Interviewer: A tryptophan on a helix is the landmark of this site on the target, an Mtc1 family protein.

The target sequence is: MATWTWRFEKSDGAETEPAVEPEEFTTQGDAESWLGEYWKPLLAGGAEQVRLFEDATEIYGPMSLKAAEEA

The starting minibinder is: MSSSGRRRLLKRILRKLKRRVEIAYHYIANLVKRIYKRYFKGSSRGKRVYKAIQKGLEEMLEMATEIIDALIEMLKD

Co-folded model of the target and the binder:
């Protein structure tokens, strides 16, 4: 079974500690639902973008939590 | 299924929908950003249109989540 995780980053790609306790998920949908619930406190706590991993494979990213503010 | 059980199920579905709407917004906002940066960076007209689209997306997210929250509130009684 694959394990789905988020990597939390500053806008320059440097890894940061998330303000919301990270979790491991068994499906992509559960990982994405978690982010949909917590992205605002994650952003307030200093995470600026995320990447999604299935085990060691990056599935997508970077996905900015601040896309509307960046030009 | 009882009326109370049905209401609990509907609230659960609505909360899941809300989480999905939030993540879809981020997908779309990031896509719009990539298109702008790839094809329209340096255009003052392009920058104005980009900012209007991003503002519109933010407003649509706020409206959608407010509607979902209102529906959940209706089911709490």
């Amino acid at each position: 079974m694959a394990t789905w995780t988020w990597r939390f980053e500053k806008s320059d790609g440097a890894e940061t500690e998330p303000a919301v306790e990270p979790e491991e998920f068994t499906t992509q949908g559960d990982a994405e639902s978690w982010l949909g619930e917590y992205w605002k406190p994650l952003l307030a706590g200093g995470a600026e973008q995320v990447r999604l991993f299935e085990d060691a494979t990056e599935i997508y990213g970077p996905m900015s939590l601040k896309a509307a503010e960046e030009a | 299924m009882s009326s109370s059980g049905r209401r609990r199920l509907l609230k659960r579905i609505l909360r899941k929908l809300k989480r999905r709407v939030e993540i879809a917004y981020h997908y779309i906002a990031n896509l719009v950003k990539r298109i702008y940066k790839r094809y329209f960076k340096g255009s003052s007209r392009g920058k104005r249109v980009y900012k209007a689209i991003q503002k519109g997306l933010e407003e649509m997210l706020e409206m959608a989540t407010e509607i979902i929250d209102a529906l959940i509130e209706m089911l709490k009684d």

How do they meet?

Designer: The binder's first helix lies across that tryptophan, Trp39, and the target's Leu35, Met63 and Leu65, while its second helix meets the target's C-terminal end. Every structure and binding effect described here is computed, not measured.

Interviewer: What does K33E do to the binder?

Designer: Lys33 rests against the target's Ala67 and forms a salt bridge with Glu70. The mutant ranks lower. It has no reliable pose, but repulsion between the two glutamates is a plausible cause.

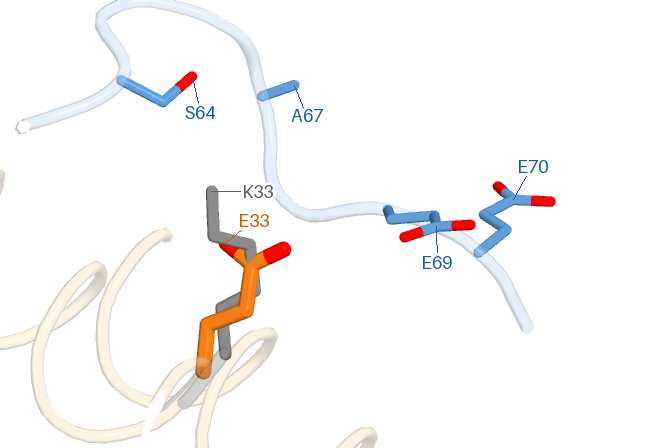
K33E is shown near target Ala67 and Glu70, with the old side chain gray, the new one orange and target residues blue. Each close-up shows one of several predicted models, with close polar atoms joined by dashes; only those that persist from model to model count as bonds in the text.

Interviewer: And E22V?

Designer: Glu22 lies against the target's Gly36 and Trp39 and hydrogen-bonds to the latter. Computed binding goes down. The binder's placement becomes uncertain, perhaps because valine cannot make that bond.

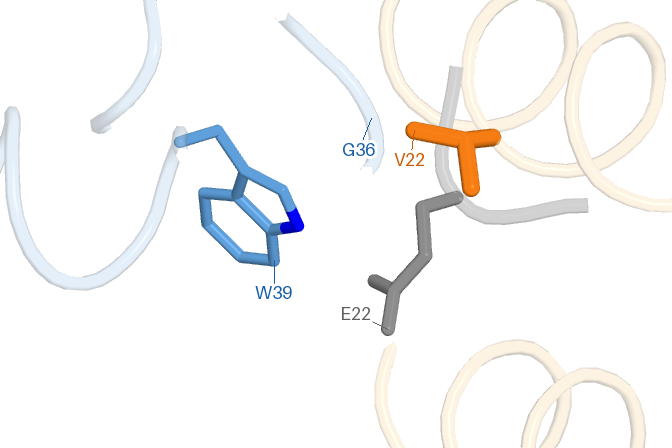
E22V is shown with target Gly36 and Trp39.

Interviewer: What about K33M?

Designer: This again removes the lysine touching target Ala67 and Glu70. It ranks far higher and becomes the best design so far. Methionine packs against both, and binder Tyr36 gains contact with target Ala71. An uncharged, flexible chain seems to suit this spot better than either charge.

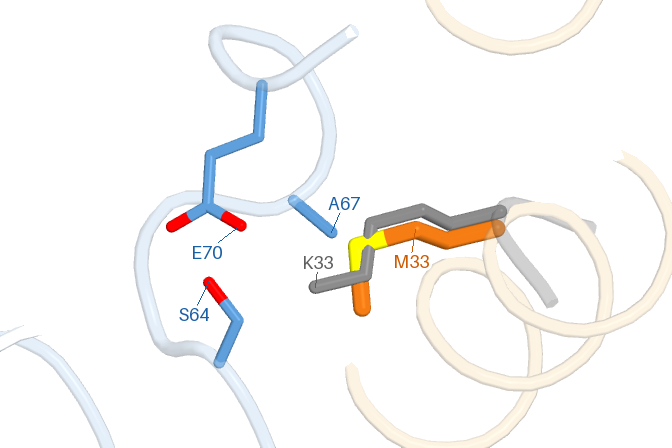
K33M is shown with target Ser64, Ala67 and Glu70.

Interviewer: On that design, how does E22Q fare?

Designer: An amide replaces the carboxylate beside target Gly36 and Trp39, and this is predicted to weaken binding greatly. No dependable pose emerges. Since glutamine is about the same size, the charge or the stronger hydrogen-bond acceptor may be what matters.

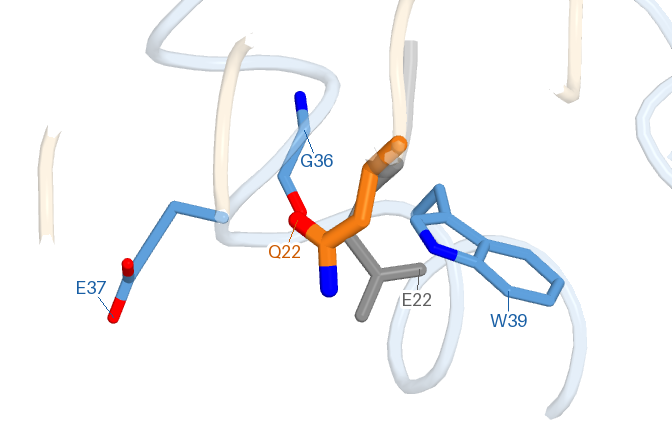
E22Q is laid onto the earlier design's pose, beside target Gly36 and Trp39.

Interviewer: What happens with Y27K?

Designer: In the best design so far, Tyr27 only grazes target Met63. The replacement is predicted to be helpful and is kept. Lysine pairs with target Glu32 and leans on Tyr60, while binder Arg20 loses its bridge to Glu32 and binder Tyr36 leaves Ala71. Lysine probably makes better use of this acidic neighborhood.

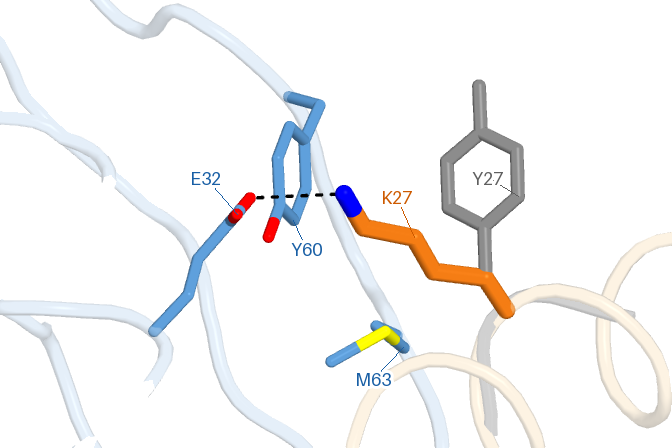
Y27K is shown with target Glu32, Tyr60 and Met63.

Interviewer: And H26F?

Designer: His26 sits among the target's Trp39, Met63 and Leu65. Computed binding goes down sharply. Phenylalanine touches the same three, binder Ile23 gains target Gly36, and binder Arg19 loses its salt bridge to target Glu37. The larger ring may shift the helix.

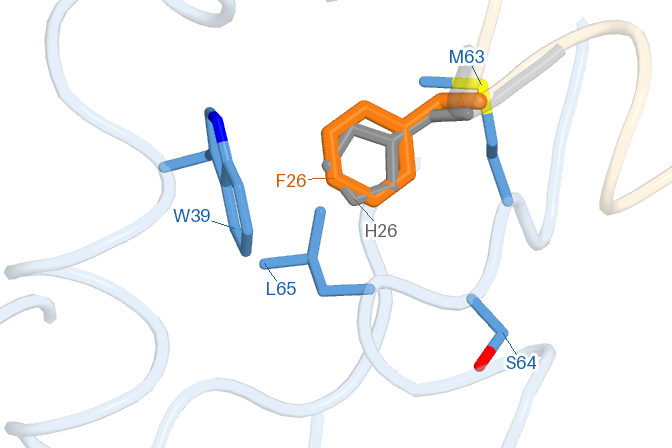
H26F is shown with target Trp39, Met63 and Leu65.

Interviewer: What about H26L?

Designer: Starting from the same histidine and its three neighbors, this mutant ranks higher and is carried forward. Leucine keeps those contacts and adds target Leu35. Binder Tyr25 and Met33 reach target Trp39 and Ser64 respectively, though binder Arg19 leaves Gly36. A branched aliphatic chain apparently fits this hydrophobic patch better than either ring.

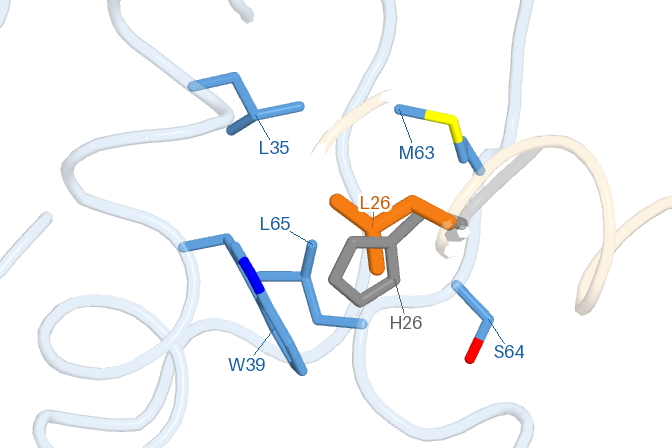
H26L is shown with target Leu35, Trp39, Met63 and Leu65.

Interviewer: How does N30H do?

Designer: Asn30 packs against target Met63 and Ser64 and hydrogen-bonds to the Ser64 backbone. The replacement is predicted to be harmful. Histidine retains all of that and adds a bond to the backbone of target Pro62, so the contacts don't explain the decline.

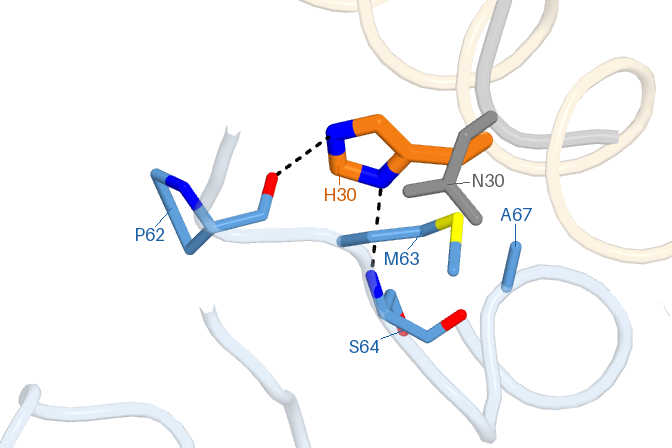
N30H is shown with target Pro62, Met63 and Ser64.

Interviewer: And R19K?

Designer: Arg19 touches target Ser33 and Glu37, with a hydrogen bond to the first and a salt bridge to the second. The ranking is about the same, so arginine stays. Lysine keeps everything except the hydrogen bond, which suggests that bond adds little.

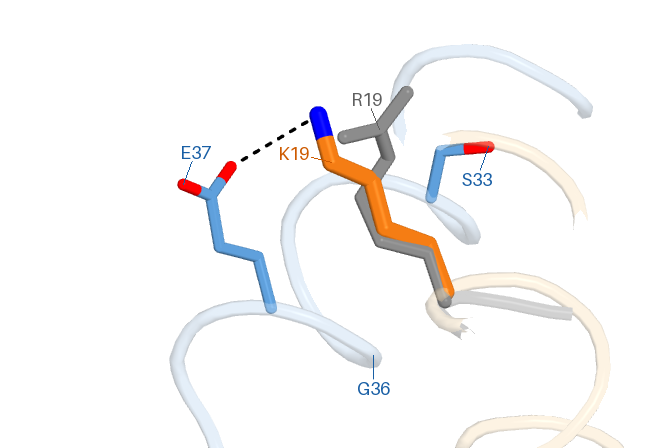
R19K is shown with target Ser33 and Glu37.

Interviewer: What does Y25F do?

Designer: Tyr25 leans on target Trp39. Without its hydroxyl, the design ranks lower. Phenylalanine makes no lasting target contact, and binder Arg19, Leu26 and Tyr50 lose a bond to Ser33 and packing against Met63 and Ala71, respectively. The hydroxyl may help seat the ring, though no hydrogen bond to the target accounts for this.

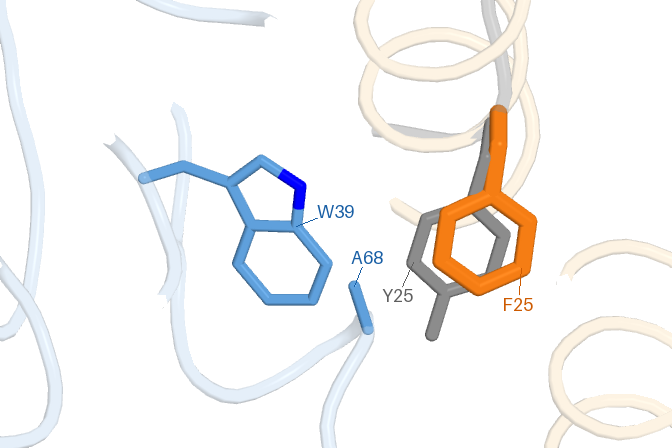
Y25F is shown with target Trp39 and Ala68.

Interviewer: What about K51Y?

Designer: Lys51, on the second helix, touches the target's terminal Ala71. The replacement is predicted to be harmless but brings no gain, and is not kept. Tyrosine touches Ala71 too, while binder Tyr50 loses that contact. This edge of the interface seems tolerant.

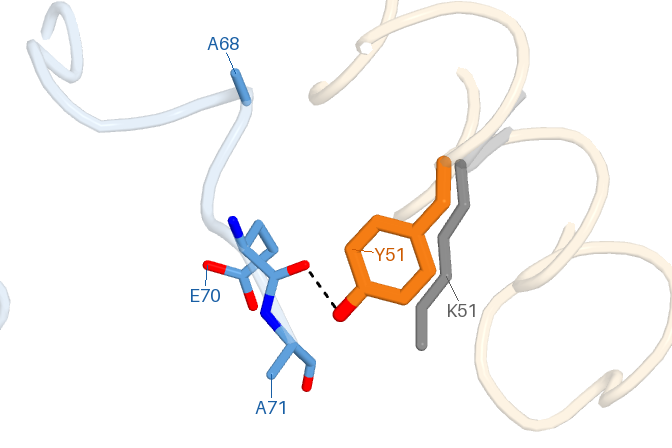
K51Y is shown with target Ala68, Glu70 and Ala71.

Interviewer: And L26A?

Designer: Leu26 contacts target Leu35, Trp39, Met63 and Leu65. The mutant ranks far lower and cannot be placed with confidence. Alanine probably leaves the patch unfilled, whereas phenylalanine may crowd it.

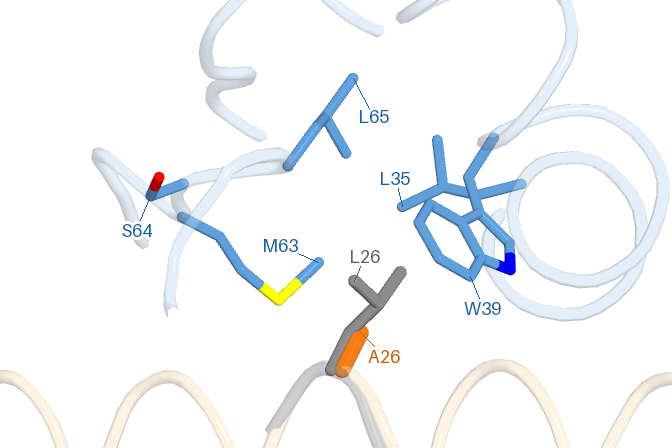
L26A is shown with target Leu35, Trp39, Met63 and Leu65.

Interviewer: How does E22F fare?

Designer: Glu22 still touches target Gly36 and hydrogen-bonds to Trp39. The replacement is predicted to weaken binding. Phenylalanine packs against both and Leu35, but makes no hydrogen bond. Binder Arg19 trades its bonds to target Ser33 and Glu37 for contact with Gly29 and Glu32. Extra packing apparently cannot replace the polar interactions.

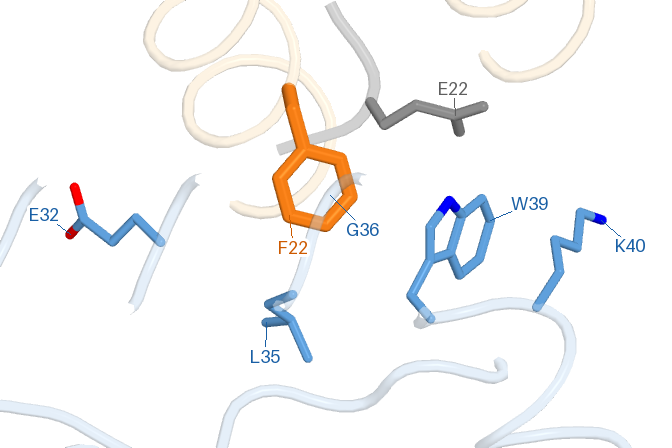
E22F is shown with target Leu35, Gly36 and Trp39.

Interviewer: What happens with R19L?

Designer: This removes the arginine bonded to target Ser33 and Glu37. Computed binding hardly changes, and the best design so far stands. Leucine packs against both without either bond, so covering this surface may matter more than charge.

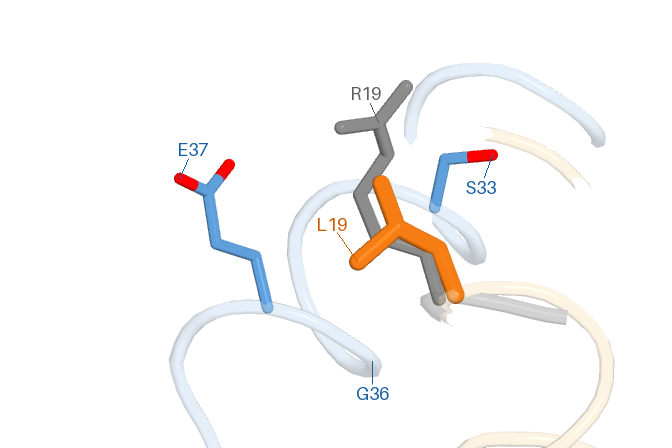
R19L is shown with target Ser33 and Glu37.

Interviewer: And N30V?

Designer: Asn30 lies against target Met63 and Ser64, bonded to the latter's backbone. The replacement is predicted to be very harmful, and the pose is unresolved. Valine's side chain cannot hydrogen-bond, and its branching suits helices poorly; either could contribute.

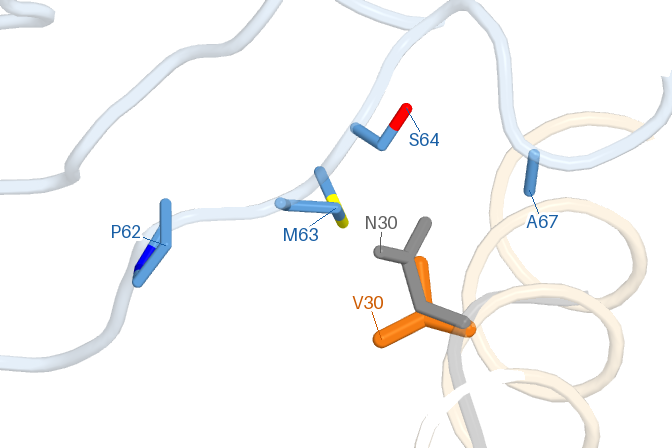
N30V is laid onto the earlier design's pose, beside target Met63 and Ser64.

Interviewer: What about K16E?

Designer: Lys16 has no consistent contact with the target. Computed binding goes up, and the replacement is kept. Glutamate hydrogen-bonds to target Ser33 in place of binder Arg19, while binder Arg20 bonds to the backbone of target Gly29 and regains Glu32. An acid one turn from these arginines may help orient them.

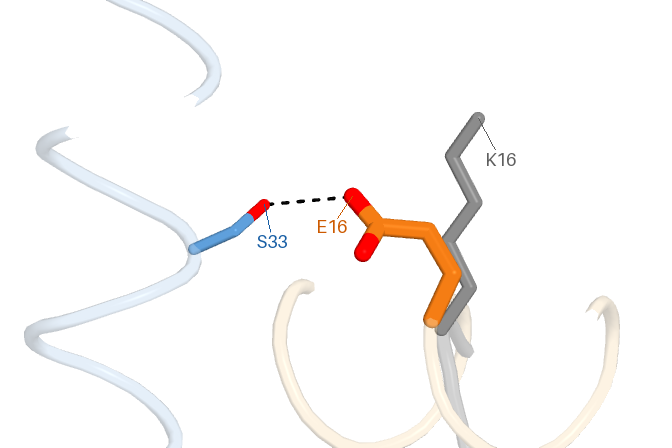
K16E is shown with target Ser33.

Interviewer: Which design is best overall?

Designer: The one carrying K16E, H26L, Y27K and K33M, which ranks far higher than the start and has a confidently predicted interface.

Its sequence is: MSSSGRRRLLKRILRELKRRVEIAYLKIANLVMRIYKRYFKGSSRGKRVYKAIQKGLEEMLEMATEIIDALIEMLKD

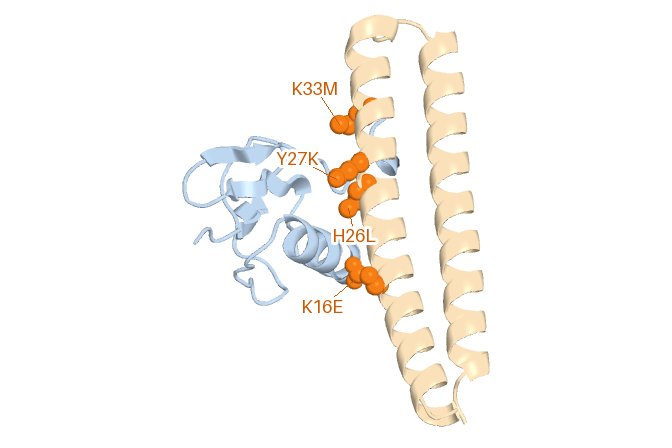
The final complex is shown with the target pale blue, the binder pale orange and the side chains that differ from the start as orange spheres.

Interviewer: So what does this target want from a binder?

Designer: The predictions favor an interface carried by the first helix. At its center, binder position 26 suits leucine, a medium aliphatic chain against target Leu35, Trp39, Met63 and Leu65. Around it, they favor binder Glu22 hydrogen-bonding to Trp39, Tyr25 resting on that ring, Asn30 bonding to the target's Ser64 backbone, and Met33 lying over target Ala67 and Glu70. Binder Lys27 and Glu16 supply partners for target Glu32 and Ser33, while binder positions 19 and 51 appear more forgiving.

They disfavor alanine or phenylalanine at 26, an acid at 33, phenylalanine at 25, histidine or valine at 30, and giving up the carboxylate at 22, even for the closely related amide.